A binder for this site on a toxin from Methyloglobulus sp. faces mixed chemistry: a helix bearing several glutamates lies beside hydrophobic side chains and the polar backbone of a loop and a strand. Covering such a surface means burying nonpolar groups while leaving charges and hydrogen-bonding groups with partners.

Target sequence: MQGCKLSKEAQHDLTAIKDYTRINWGNKQAQRYVSEIKECLETLVINPELGKSRDEVCEGLRSIGIGQHVIFYRMGKTDIEVARVLHGRMDVVDRFSHE

Starting nanobody (VHH): QVQLVESGGGLVQAGGSLRLSCAASGFTGVVWRMEWYRQAPGKEREGVASVYNAGHGTRYADSVKGRFTISRDNAKNTVYLQMNSLKPEDTAVYYCNVAILTSDRGAEDYWGQGTQVTVSA

The two are predicted to dock like this:
Amino acid sequence: MQGCKLSKEAQHDLTAIKDYTRINWGNKQAQRYVSEIKECLETLVINPELGKSRDEVCEGLRSIGIGQHVIFYRMGKTDIEVARVLHGRMDVVDRFSHE
Amino acid sequence: QVQLVESGGGLVQAGGSLRLSCAASGFTGVVWRMEWYRQAPGKEREGVASVYNAGHGTRYADSVKGRFTISRDNAKNTVYLQMNSLKPEDTAVYYCNVAILTSDRGAEDYWGQGTQVTVSA
Repeated sequence: MQGCKLSKEAQHDLTAIKDYTRINWGNKQAQRYVSEIKECLETLVINPELGKSRDEVCEGLRSIGIGQHVIFYRMGKTDIEVARVLHGRMDVVDRFSHE
Repeated sequence: QVQLVESGGGLVQAGGSLRLSCAASGFTGVVWRMEWYRQAPGKEREGVASVYNAGHGTRYADSVKGRFTISRDNAKNTVYLQMNSLKPEDTAVYYCNVAILTSDRGAEDYWGQGTQVTVSA
């Protein structure tokens, strides 16, 4: 995905989302949902300032919601750097406390 | 406030063509996905075609592949559905669905009011 770097944690998050969705709603729905998240990321690369500032969590962090999840990212010089993709009910402070 | 204006429906003979359009306005943000759905009387609403802003992703229901073409004009925030070789089975109310990405609400979907397409035998 050009202009978008996924952290190892974000890659794991997407895999977990795909596995969870596949178990609960089947493989076709899992592929569709992950594809939707990836398309949202490509749109965000073009419009990186759309995400809301989350400096209260980590300096430079931004977030934007899709479906049941929130994409957390930072703006790089020519790309976005996706830190996490977390379920909307997760405690973000705990997930970023050791960064 | 987000407004969707659908047009292009009507009555057409089997084998004919129609072009639907749906224009989105009244928002700040980016339209990242545009879709067409349809609902025939007594049936569940089904997806017809979809197109994304950033990717190549056009998708079609099997029943319309080769006959329908979805396209979008990003400058006008408008999606089109070119429907060729229409069959009576294509008779339905057609709805546009627009997914908009905004800072305050993230990705949300909006639905048009629908436009009737009737294909006579």

Numbering is sequential along each chain and follows no antibody scheme. All structures and binding outcomes here are computed predictions, untested by experiment.

At the start, the binder's CDR1 places Val30 against target Thr43, Asn47 and Leu50, and Trp32 across target Glu36, Glu39, Cys40, Thr43 and Ile66. Target Glu36 forms a salt bridge with binder Arg33 and a hydrogen bond with Tyr52 of CDR2. Binder Ala54 in CDR2, and Leu101 and Ala107 in CDR3, complete the interface. Each candidate is built on, and compared with, the best design so far, called the reference.

Q: Does A107F make the modelled association with the target less stable?

A: Yes, it is predicted to be far less stable. Ala107 in CDR3 makes a backbone hydrogen bond with target Gly65 and rests against Ile66. With phenylalanine, no reliable binding arrangement emerges. The rigid ring may not fit where the two backbones approach closely.

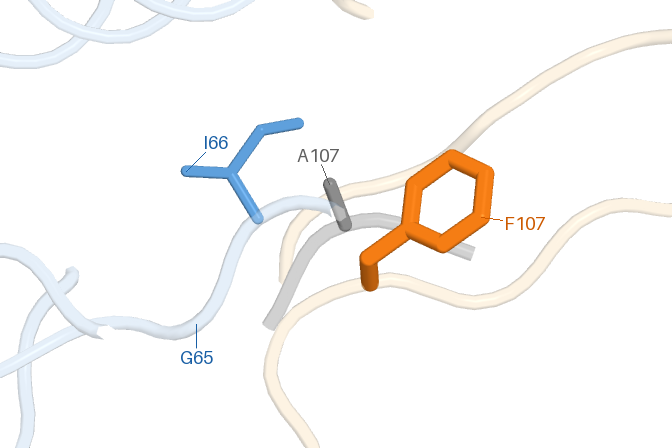
A107F beside target Gly65 and Ile66, with the old side chain gray, the new one orange and target residues blue. In every panel, a dashed line is a polar contact in that particular model; the text follows the consensus of the predictions, so the two can differ.

Q: Would one expect the N53I candidate to bind less well than the reference?

A: No, better binding is expected, and it becomes the reference. In CDR2, Asn53 only grazes target Thr43, whereas isoleucine packs against Thr43 and Ile46, plausibly a better match for their nonpolar surfaces. Binder Ser103 also gains contact with target Gly51 and Lys52, while binder Ala107 loses its packing against target Ile66.

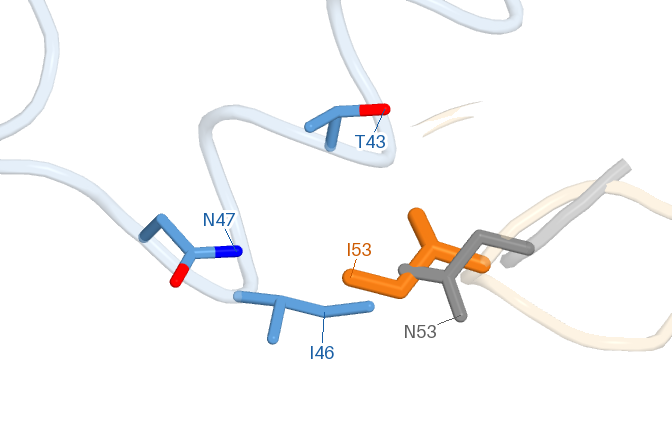
N53I with target Thr43, Ile46 and Asn47.

Q: True or false: G106A costs the binder some predicted binding.

A: False; predicted binding is about the same, and the reference stays. Gly106 in CDR3 skims target Gly65, and alanine skims Gly65 and Gly67. The added methyl group seems to bury too little to matter.

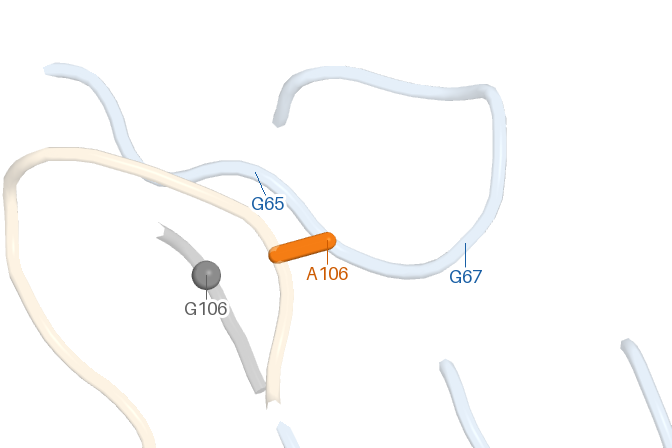
G106A with target Gly65 and Gly67.

Q: How should L101R rank against the reference?

A: Far below it in predicted binding. Leu101 in CDR3 nestles among target Cys40, Thr43, Leu50 and Ile64, and the arginine candidate has no dependable bound structure. Burying a charge in this largely nonpolar patch is probably costly.

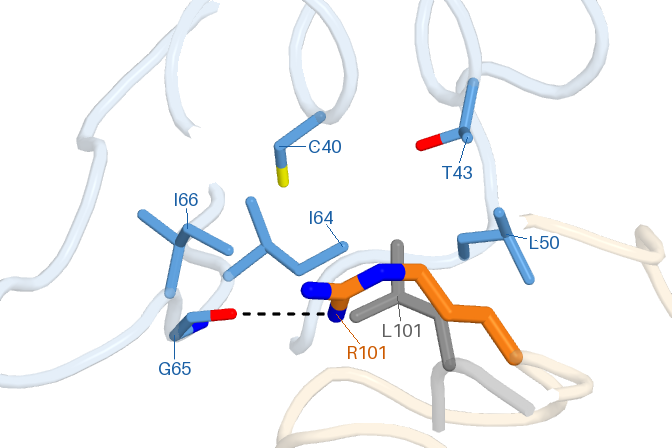
L101R with target Cys40, Thr43, Leu50, Ile64, Gly65 and Ile66.

Q: Would leaving Y52W off the panel mean missing a better binder?

A: No, predicted binding declines. Tyr52 in CDR2 lies against target Glu36 and Glu39 and hydrogen-bonds to Glu36. Tryptophan keeps only the Glu39 contact, and binder Arg33 loses its salt bridge to Glu36. The larger ring, lacking a hydroxyl, apparently disrupts this polar network.

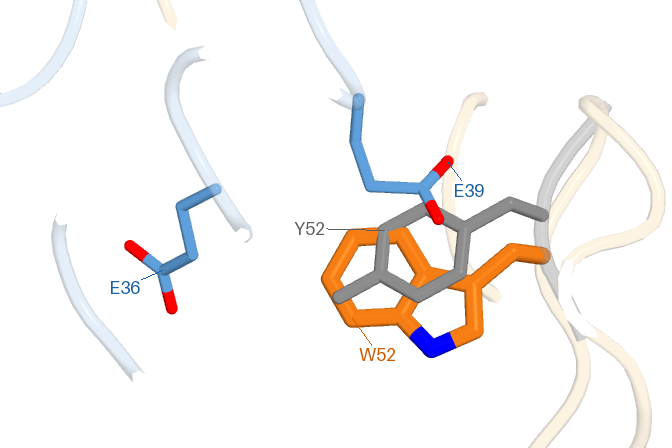
Y52W with target Glu36 and Glu39.

Q: Would you keep the Y52A candidate or drop it?

A: Drop it; modelled binding suffers greatly. The binder can no longer be placed on the target with confidence. A methyl group presumably replaces neither the tyrosine's hydrogen bond to target Glu36 nor its ring contact with Glu36 and Glu39.

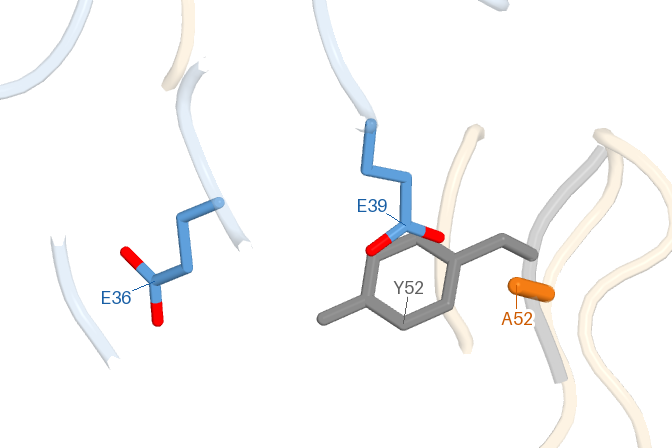
Y52A with target Glu36 and Glu39.

Q: Does Y52N make the association less stable?

A: Yes, computed stability falls sharply, and no convincing complex forms. Asparagine can donate hydrogen bonds, but it is probably too short to reach target Glu36 as tyrosine does, and it has no ring to lay against Glu39.

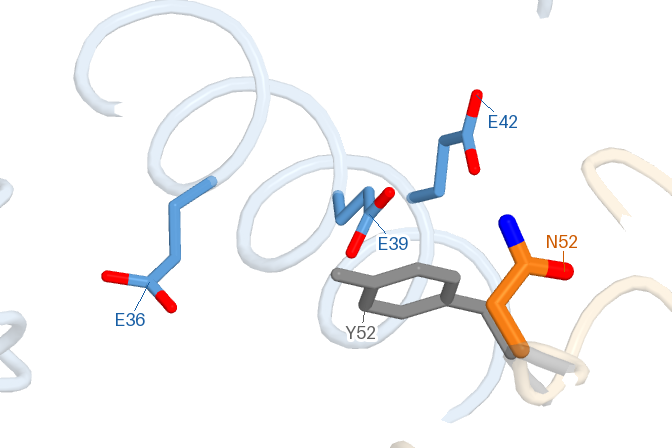
Y52N with target Glu36, Glu39 and Glu42.

Q: Would one anticipate weaker binding from A107N?

A: No, better binding is predicted, and the substitution is carried forward. In the current reference, binder Ala107 only brushes target Gly65 and Ile66. Asparagine restores the backbone hydrogen bond to Gly65 and the packing against Ile66. Since that bond joins two backbones, the side chain may help by positioning CDR3. Binder Arg33 also gains packing against target Glu36, while binder Ser103 loses it against target Gly51.

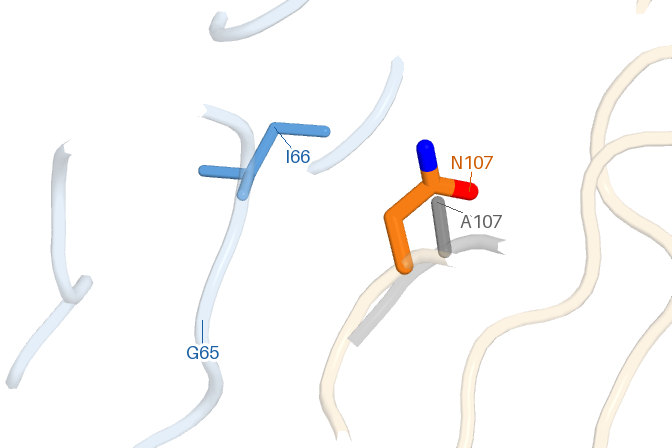
A107N with target Gly65 and Ile66.

Q: True or false: A54I costs the binder some predicted binding.

A: True, and the predicted loss is large. Ala54 in CDR2 sits against target Glu42, while isoleucine leaves the binder without a credible placement. There seems to be too little room beside the helix for a bulky, branched side chain.

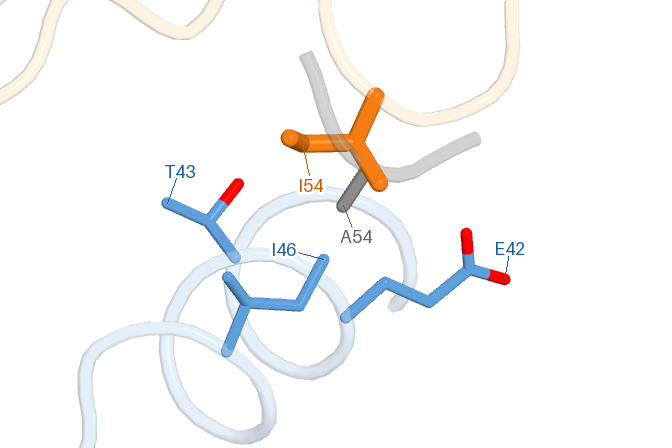
A54I with target Glu42, Thr43 and Ile46.

Q: Where does I53V+L101I rank against the reference?

A: Below it in modelled binding. Shortening binder Ile53 to valine removes its contact with target Thr43. Binder Ile101 retains leucine's contacts with target Leu50 and Ile64 but misses Cys40 and Thr43. Binder Trp32 trades target Cys40 for Glu36, and binder Ser103 leaves target Lys52. Both substitutions thin the packing on the helix, so neither can be blamed alone.

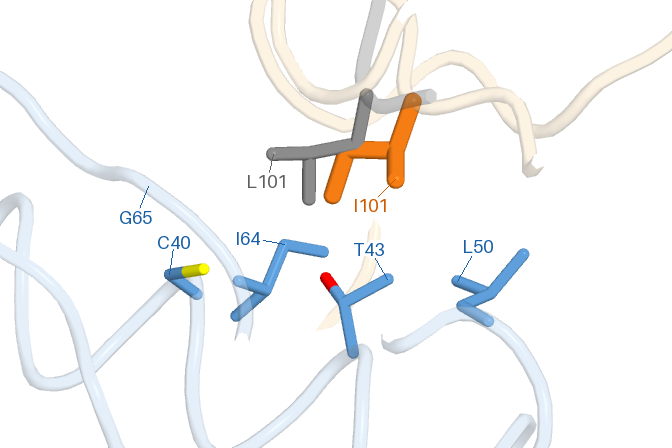
L101I with target Cys40, Thr43, Leu50, Ile64 and Gly65.

Q: If A54G is left off the panel, is a better binder missed?

A: No, binding is predicted to weaken. Glycine loses alanine's contact with target Glu42, and binder Arg33 stops packing against target Glu36. Together with the isoleucine result, this suggests that a methyl group is about the size this space accepts.

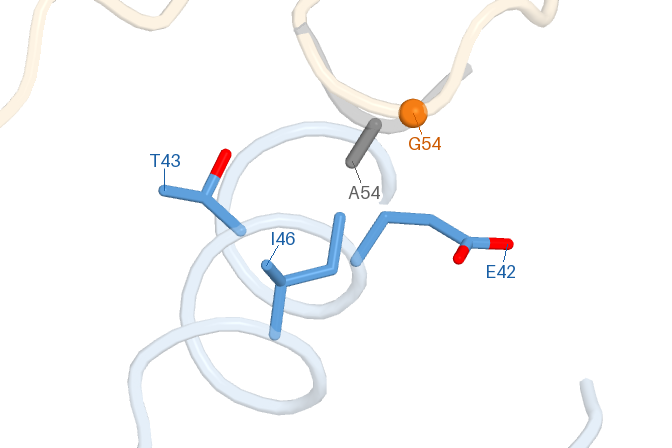
A54G with target Glu42, Thr43 and Ile46.

Q: Is S50V one to keep or to drop?

A: Keep it; predicted binding improves, making it the reference. Neither serine nor valine at this CDR2 position holds a lasting contact with the target. Elsewhere, binder Val30 gains target Thr43 as binder Ile53 loses it, and binder Trp32 gains target Glu36. The effect may be indirect, and the contacts do not settle its cause.

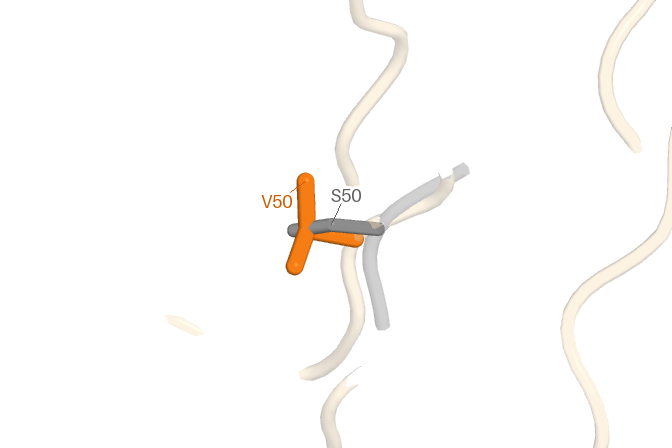
S50V, with no target residue close enough to draw.

Q: Does V51I destabilize the association?

A: No, predicted stability is about the same, so the reference retains Val51. Neither residue at this CDR2 position steadily touches the target, and one extra carbon appears to be tolerated.

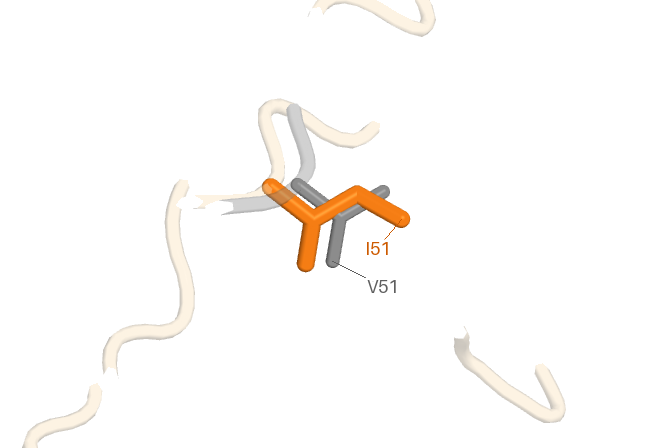
V51I, with no target residue close enough to draw.

Q: Would one expect T102Y+D109E to bind less well than the reference?

A: No, stronger binding is expected, and both CDR3 substitutions are carried forward. Binder residue 102 only grazes target Ile64 before and after, and residue 109 has no steady contact in either form. However, binder Ser103 gains hydrogen bonds to the backbone of target Leu50 and Lys52, while binder Val30 loses target Thr43. The pair may reshape CDR3, though this comparison cannot divide the credit.

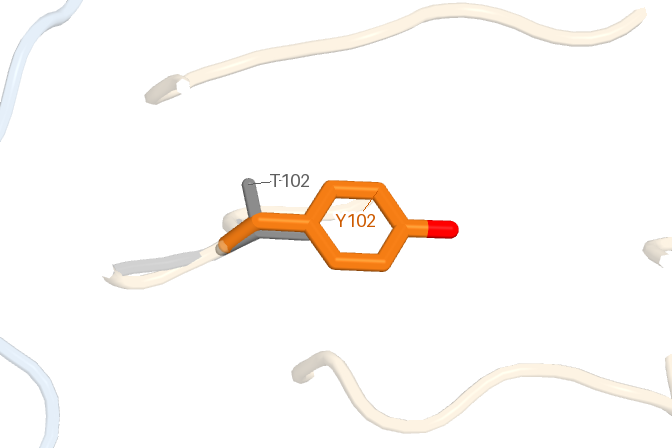
T102Y, with no target residue close enough to draw.

Q: True or false: V30L gives up some predicted binding.

A: True, binding is lost in the model. Leucine in CDR1 touches target Asn47 and Leu50 just as valine does. Yet binder Trp32 shifts from target Glu36 to Cys40, and binder Glu35 loses a salt bridge that it makes with target Arg32 in the reference. The longer side chain may displace CDR1, at a cost that separating binder Arg33 from the like-charged Arg32 does not repay.

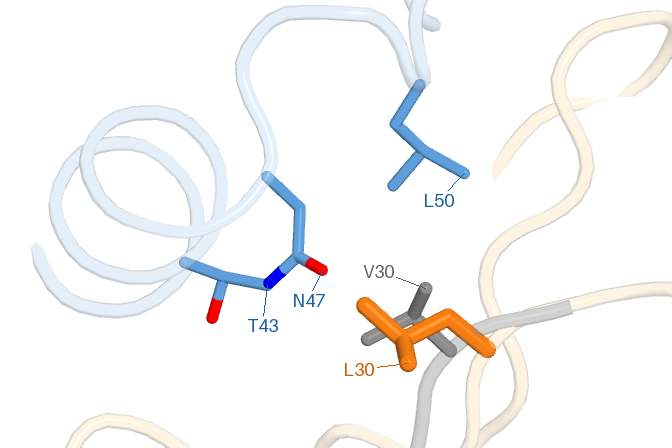
V30L with target Thr43, Asn47 and Leu50.

Q: How should G106E rank against the reference?

A: Below it in predicted binding. Gly106 in CDR3 lightly touches target Ile64 and Gly65, whereas glutamate finds no regular partner. Binder Ser103 loses both hydrogen bonds to the target loop, and binder Asn107 now bonds to the backbone of target Gly65 through its side chain instead of its own backbone. Glutamate probably alters the shape of CDR3.

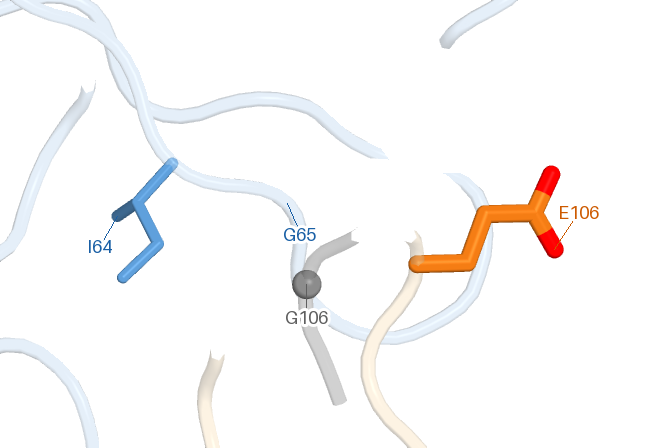
G106E with target Ile64 and Gly65.

Q: Would omitting A54G+N107R mean overlooking a better binder?

A: No, computed binding declines steeply. In the reference, binder Ala54 meets target Glu42 and Thr43, and binder Asn107 holds target Gly65 and Ile66. The candidate yields no trustworthy complex. A54G alone is unfavorable in an earlier reference, and the long, charged arginine may add to the damage, but its share is not isolated.

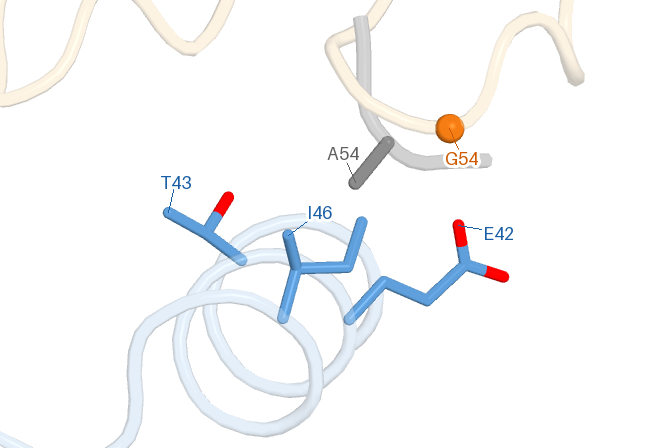
A54G with target Glu42, Thr43 and Ile46.

Q: Would you keep Y102L or drop it?

A: Drop it; predicted binding suffers badly. Leucine gives up only a glancing contact between binder Tyr102 and target Ile64, but binder Ser103 loses its bonds to target Leu50 and Lys52. Binder Val30 regains target Thr43 without making up the difference. Since binder Glu109 is still present, the tyrosine seems to matter in itself, perhaps by bracing CDR3.

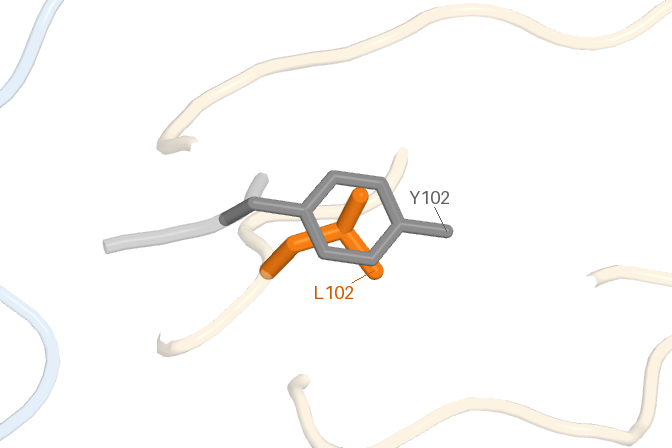
Y102L, with no target residue close enough to draw.

Q: Does Y52Q make the association less stable?

A: Yes, it is predicted to be much less stable, with no well-defined bound arrangement. Glutamine reaches farther than asparagine, yet apparently cannot reproduce the hydrogen bond from binder Tyr52 to target Glu36 together with its ring packing against Glu36 and Glu39.

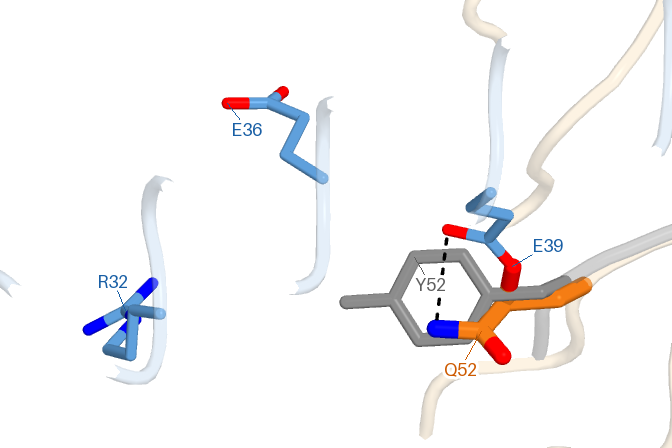
Y52Q with target Arg32, Glu36 and Glu39.

The best design overall carries S50V+N53I+T102Y+A107N+D109E. It is predicted to bind far better than the start, and its interface is modelled with confidence.

Final sequence: QVQLVESGGGLVQAGGSLRLSCAASGFTGVVWRMEWYRQAPGKEREGVAVVYIAGHGTRYADSVKGRFTISRDNAKNTVYLQMNSLKPEDTAVYYCNVAILYSDRGNEEYWGQGTQVTVSA

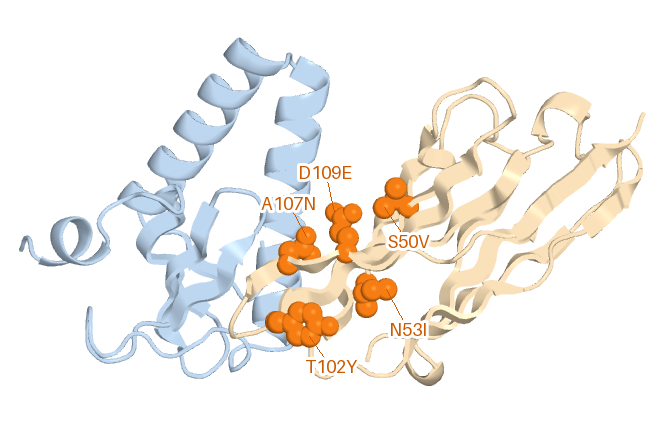
The final complex, with the target pale blue, the binder pale orange and side chains that differ from the start as orange spheres.

Against the target's acidic helix, the predictions favor a tyrosine at binder position 52, offering both a ring and a hydroxyl; tryptophan, alanine, asparagine and glutamine all fall short. Binder Trp32 packs along the same helix, and binder Arg33 and Glu35 pair with target Glu36 and Arg32 respectively, though none of these three is varied. Binder position 54 suits alanine over either glycine or isoleucine.

Against the nonpolar surface, they favor leucine at binder position 101, isoleucine at 53 and valine at 30, with valine at 50 apparently helping indirectly. Along the target's exposed backbone, they favor hydrogen bonds from binder Ser103 and Asn107, probably supported by Tyr102 and a small residue at 106. The binder features to avoid are arginine at 101, glutamate at 106, bulky side chains at 54 and 107, and leucine in place of Tyr102, however little that tyrosine touches the target.